Scientist: The target is a zinc transporter from Desulfobacterales.

Target sequence: MPHDHDHHHDHHHSHDHSHSHDHDHHNDSAPLSLKEQLTTLLGHWVDHNEAHKGNYLTWAERARGGGYDGVSDLLKEIVGLTESVTERLKKAQKEIDTAP

Starting binder sequence: GEDEGDGDDEDRELLEEIQAALEEQIADMDEAFGDIEAAIDQYFPDNPELADRIKEFLTEAQKDLRRRAEKLEDEIEEAEE

Colleague: All structures and outcomes here come from computed predictions, not from measurements of binding.

Scientist: What does p.Leu14Val + p.Glu17Val + p.Asp28Val do in the binder's first helix?

Colleague: It is predicted to weaken binding. Binder Leu14 originally rests against target Arg62, which Glu17 grazes, while Asp28 brushes target His48 and His52. The variant has no reliable placement on the target. Valine favors helices poorly, which may matter, but no single replacement can be blamed.

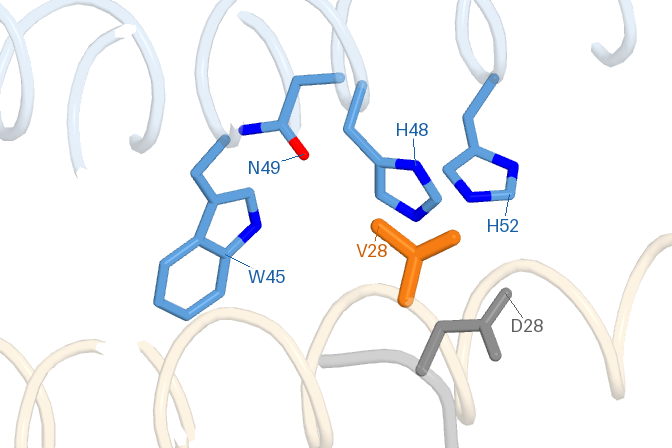
The p.Asp28Val replacement is overlaid on the parent's pose, with the old side chain gray, the new one orange, and target Trp45, His48, Asn49 and His52 blue. Only one of the repeated predictions is pictured each time, with dashes for its possible hydrogen bonds; the description keeps to bonds found in a majority of the models.

Scientist: And p.Leu15Asn + p.Ala61Glu, one in each helix?

Colleague: The predicted effect is negative. In the parent sequence, Leu15 meets target Tyr68 and Val71, and Ala61 meets target Val85. The new binding mode is uncertain, but polar groups plausibly suit these hydrophobic patches poorly.

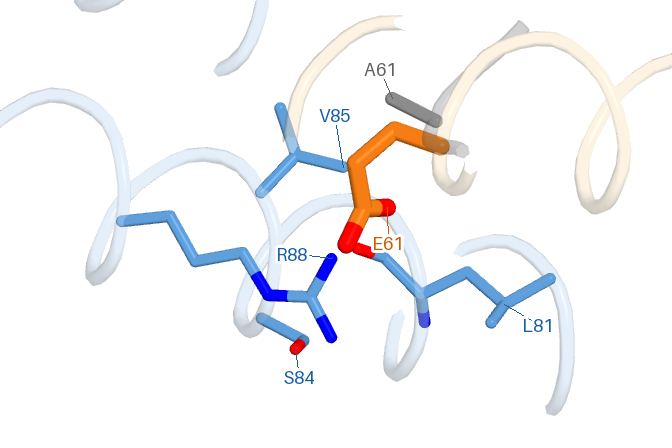
The p.Ala61Glu replacement is overlaid on the parent's pose beside target Leu81, Ser84, Val85 and Arg88.

Scientist: How does p.Gln42Met fare, late in the first helix?

Colleague: It is predicted to be tolerated, but is not kept. Glutamine lies against target Leu34, whereas methionine only skims it. Binder Leu14 and Glu17 gain contact with target Trp59, to no net benefit.

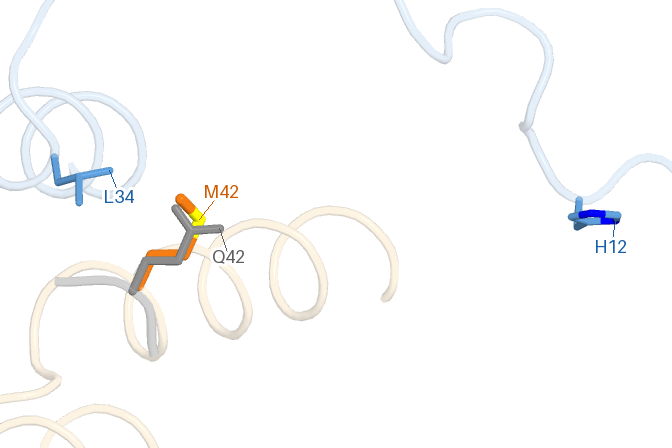
The p.Gln42Met replacement appears with target His12 and Leu34.

Scientist: What about p.Glu75Met in the second helix?

Colleague: That is predicted to impair binding. The glutamate sits against target Gly70 and Leu74, and the variant cannot be placed with confidence. Those contacts do not explain the preference for glutamate.

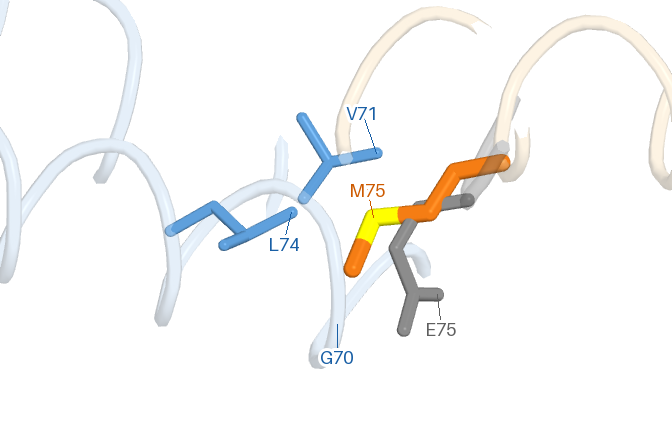
The p.Glu75Met replacement is overlaid on the parent's pose near target Gly70, Val71 and Leu74.

Scientist: Back at binder position 42, what does p.Gln42Glu do?

Colleague: Predicted binding is about unchanged, so the parent sequence stays. Glutamate preserves the contact with target Leu34, and binder Phe57 picks up target Ala92. Position 42 seems permissive.

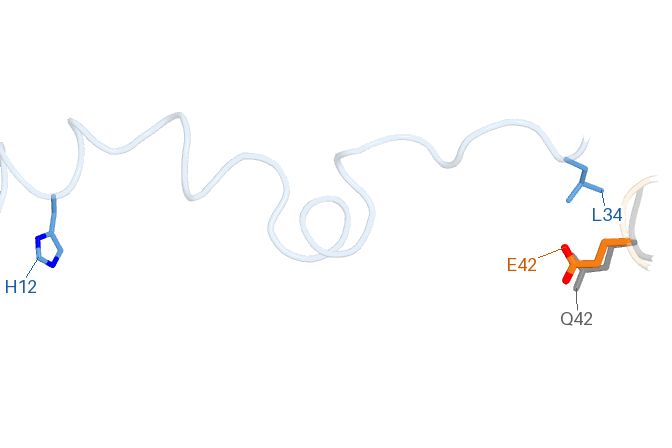
The p.Gln42Glu replacement is shown with target His12 and Leu34.

Scientist: And nearby p.Ile40Val?

Colleague: It is predicted to be tolerated, though it is not carried forward. Valine still reaches target Leu38, suggesting that isoleucine's extra carbon is dispensable.

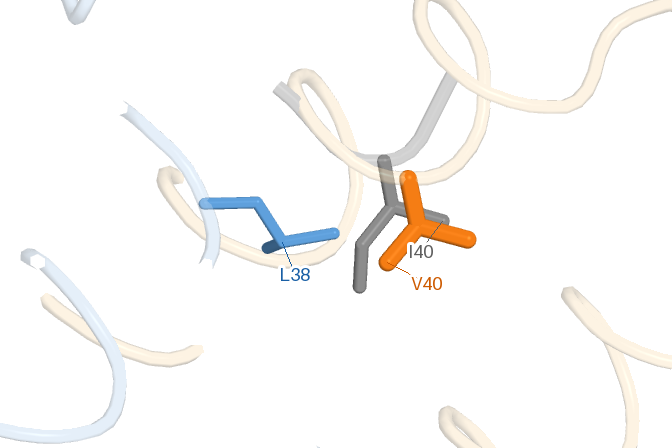
The p.Ile40Val replacement appears beside target Leu38.

Scientist: What happens in the round with p.Leu72Arg, in the second helix?

Colleague: It is predicted to diminish binding. Leucine nestles against target Val71 and Leu74, while the arginine variant finds no dependable pose. A charged group is probably costly on this nonpolar surface.

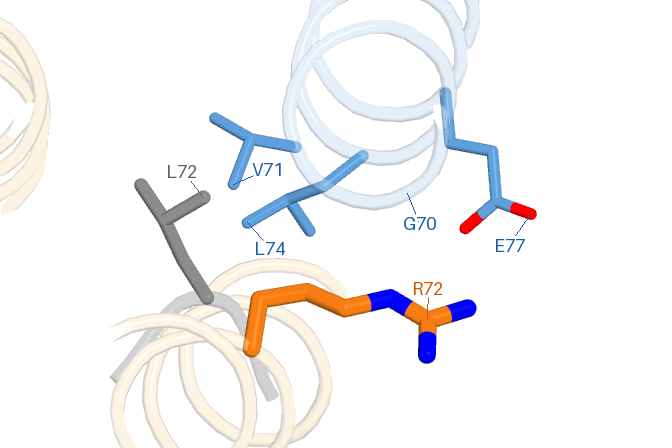
The p.Leu72Arg replacement is drawn with target Gly70, Val71, Leu74 and Glu77.

Scientist: How about p.Ala32Asn + p.Phe57Leu, in the first and second helices respectively?

Colleague: The pair is predicted to strengthen binding and enters the parent sequence. Binder position 32 still touches target Trp45, and position 57 still touches target Arg88. Elsewhere, binder Leu14 gains target Trp59 and Ala63, and binder Arg53 settles against target Glu95. The overall fit may shift, but neither replacement can be credited alone.

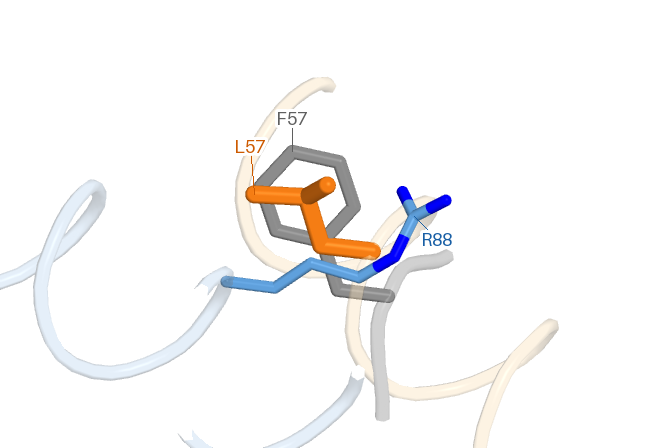
The p.Phe57Leu replacement appears beside target Arg88.

Scientist: What does p.Leu58Ile do in the second helix?

Colleague: It is predicted to be advantageous, and is kept. Leucine contacts target Leu89, whereas isoleucine reaches both Leu89 and Trp45. Branching nearer the backbone may fit the space between these hydrophobic side chains better. Binder Asp28 also gains a hydrogen bond to target His48, and binder Leu57 meets target Lys91.

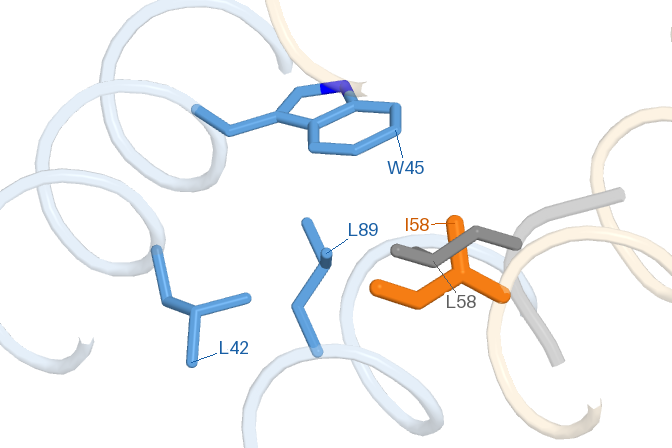
The p.Leu58Ile replacement is shown with target Leu42, Trp45 and Leu89.

Scientist: Further along that helix, what about p.Ala61Met + p.Asp64Ile?

Colleague: The predicted effect is negative. Binder Ala61 touches target Val85 and Arg88, but methionine retains only Val85. Isoleucine leans on target Leu81, which aspartate merely grazes. Binder Arg68 and Leu72 lose target Leu74 and Ile78 respectively, so the added bulk may disturb how the helix sits.

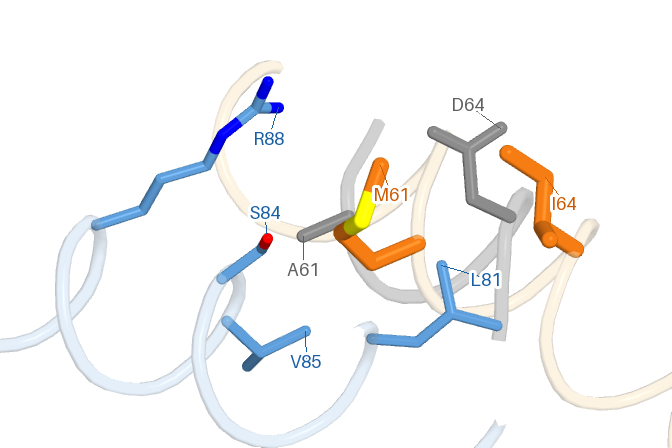
The p.Ala61Met + p.Asp64Ile replacements appear with target Leu81, Ser84, Val85 and Arg88.

Scientist: And p.Ala61Met alone?

Colleague: It is predicted to be severely damaging. Methionine adds target Trp45 and Leu89 to alanine's partners, yet binder Ile58 loses target Leu89, binder Leu57 loses target Lys91, and binder Gln25 loses its hydrogen bond to target Thr82. A larger side chain apparently gains contacts at other residues' expense. The milder loss in the previous round suggests that p.Asp64Ile partly compensates.

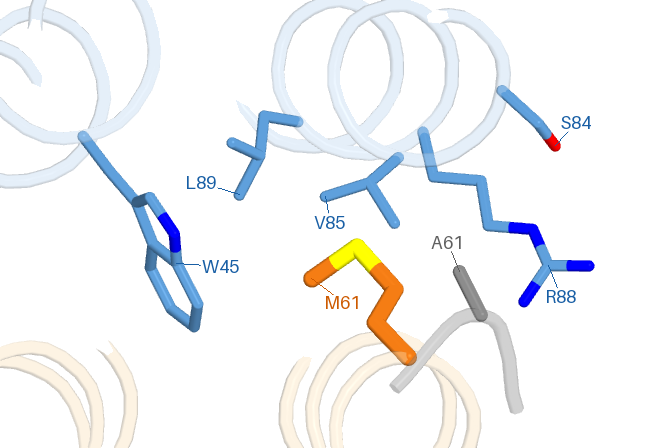
The p.Ala61Met replacement is drawn with target Trp45, Ser84, Val85, Arg88 and Leu89.

Scientist: How does p.Leu15Gln fare in the first helix?

Colleague: It is predicted to weaken binding greatly. Leucine rests on target Tyr68, while glutamine finds no lasting partner. Binder Arg68 and Lys71 also lose target Leu74, and binder Glu75 loses target Gly70. A new salt bridge from binder Glu60 to target Arg88 does not make up the loss. Leucine likely anchors this end of the interface.

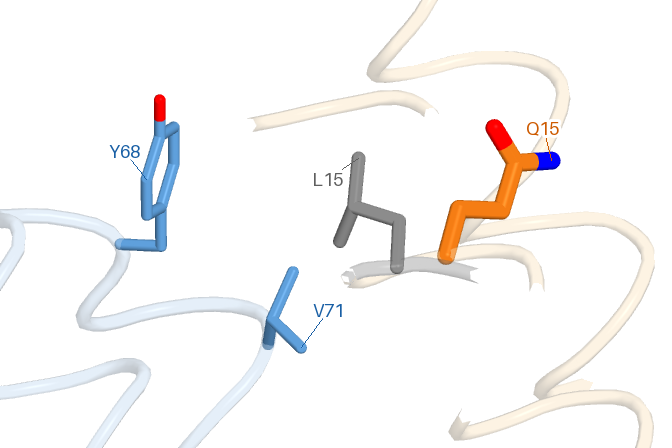
The p.Leu15Gln replacement appears with target Tyr68 and Val71.

Scientist: What about p.Asn32Lys in the same helix?

Colleague: The predicted effect is neutral, and asparagine stays. Lysine keeps target Trp45 and adds packing and a hydrogen bond with target His48. Meanwhile, binder Asp28 loses its packing against that histidine and its hydrogen bond to target His52, so the changes may cancel.

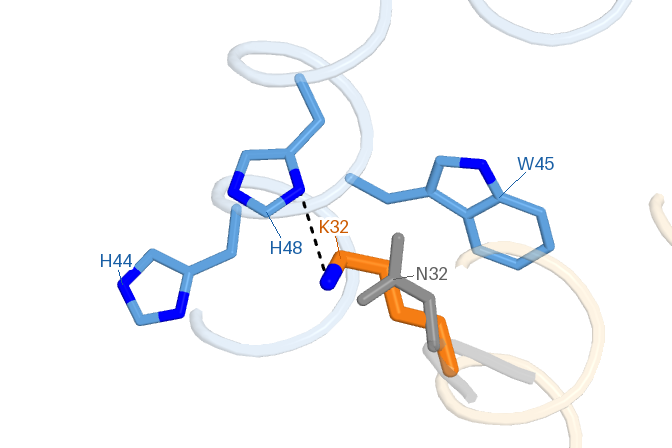
The p.Asn32Lys replacement is shown with target His44, Trp45 and His48.

Scientist: And p.Ala61Leu + p.Gln62Arg in the second helix?

Colleague: Together they are predicted to impair binding sharply. Leucine keeps target Val85 but loses Arg88. Binder Gln62 lies against target Trp45, whereas arginine has no stable contact, and binder Phe33 loses that tryptophan too. This fits a need for a small residue at position 61, although either replacement could contribute.

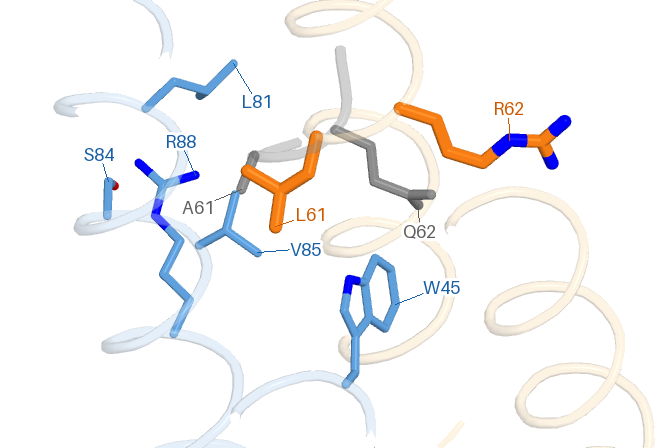
The p.Ala61Leu + p.Gln62Arg replacements appear with target Trp45, Leu81, Ser84, Val85 and Arg88.

Scientist: What does p.Leu50Arg do, early in the second helix?

Colleague: It is predicted to boost binding and joins the parent sequence. Leucine only brushes target Glu95 and Ala99, while arginine forms a salt bridge with Glu95. Binder Arg53 gives up its own bridge to that glutamate, so position 50 may be the better place for the charge. Contact with target Ile96 also passes from binder Ile54 to Tyr43.

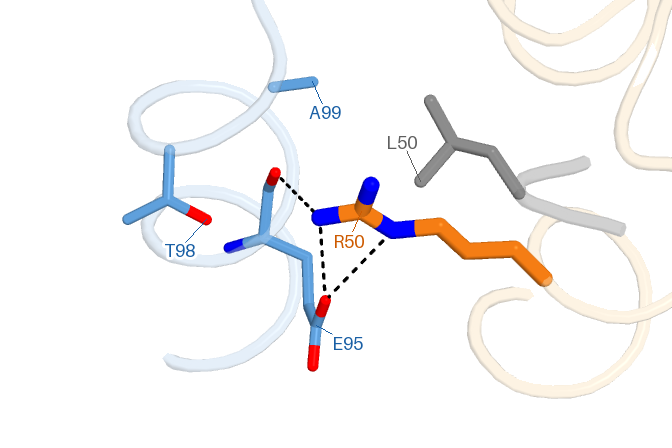
The p.Leu50Arg replacement is drawn with target Glu95, Thr98 and Ala99.

Scientist: How about p.Gly7Val + p.Gln25His + p.Ala39Leu, in the opening loop and first helix?

Colleague: The combination is predicted to improve binding, and is kept. Val7 grazes target Tyr68, where glycine has no regular partner. His25 retains glutamine's packing with target His52 and Tyr56 and the hydrogen bond to Tyr56, but rests against target Thr82 instead of hydrogen bonding to it. Leu39, like alanine, touches target Leu38, which binder Ile36 now also reaches. Fuller packing may help, but the individual contributions are unresolved.

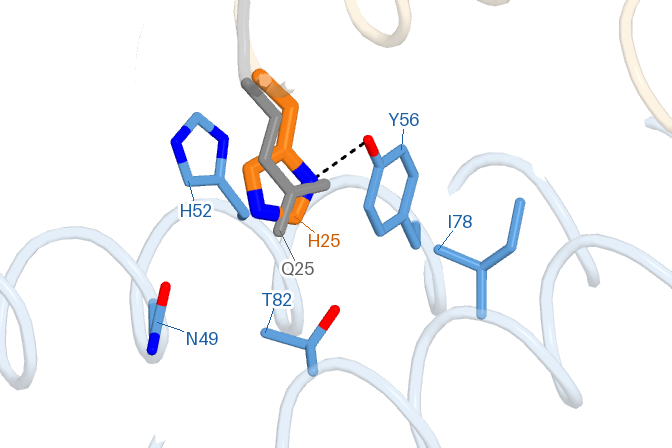
The p.Gln25His replacement appears with target Asn49, His52, Tyr56, Ile78 and Thr82.

Scientist: Which design comes out best overall?

Colleague: The one carrying p.Gly7Val + p.Gln25His + p.Ala32Asn + p.Ala39Leu + p.Leu50Arg + p.Phe57Leu + p.Leu58Ile. It is predicted to bind far better than the starting design, with a confidently modelled interface.

Final binder sequence: GEDEGDVDDEDRELLEEIQAALEEHIADMDENFGDIEALIDQYFPDNPERADRIKELITEAQKDLRRRAEKLEDEIEEAEE

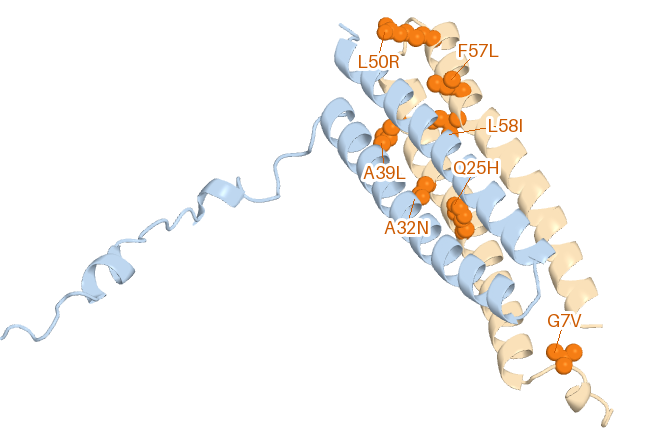
The whole final complex shows the target in pale blue and the binder in pale orange, with side chains that differ from the start as orange spheres.

Scientist: So what does this target want from a binder?

Colleague: The predictions favor nonpolar side chains along the target's helices: binder Leu15 against target Tyr68 and Val71, binder Leu72 against target Val71 and Leu74, and binder Ile58 against target Trp45 and Leu89. They favor a small alanine at binder position 61, facing target Val85, and arginine at position 50, pairing with target Glu95. In the best model, binder His25 hydrogen bonds to target Tyr56 and binder Asp28 to target His48 and His52, though neither position is tested alone.

Binder positions 32, 40 and 42 allow some variation. The predictions argue against polar or charged replacements at 15 and 72, extra bulk at 61, and exchanging the binder's Glu75 for methionine.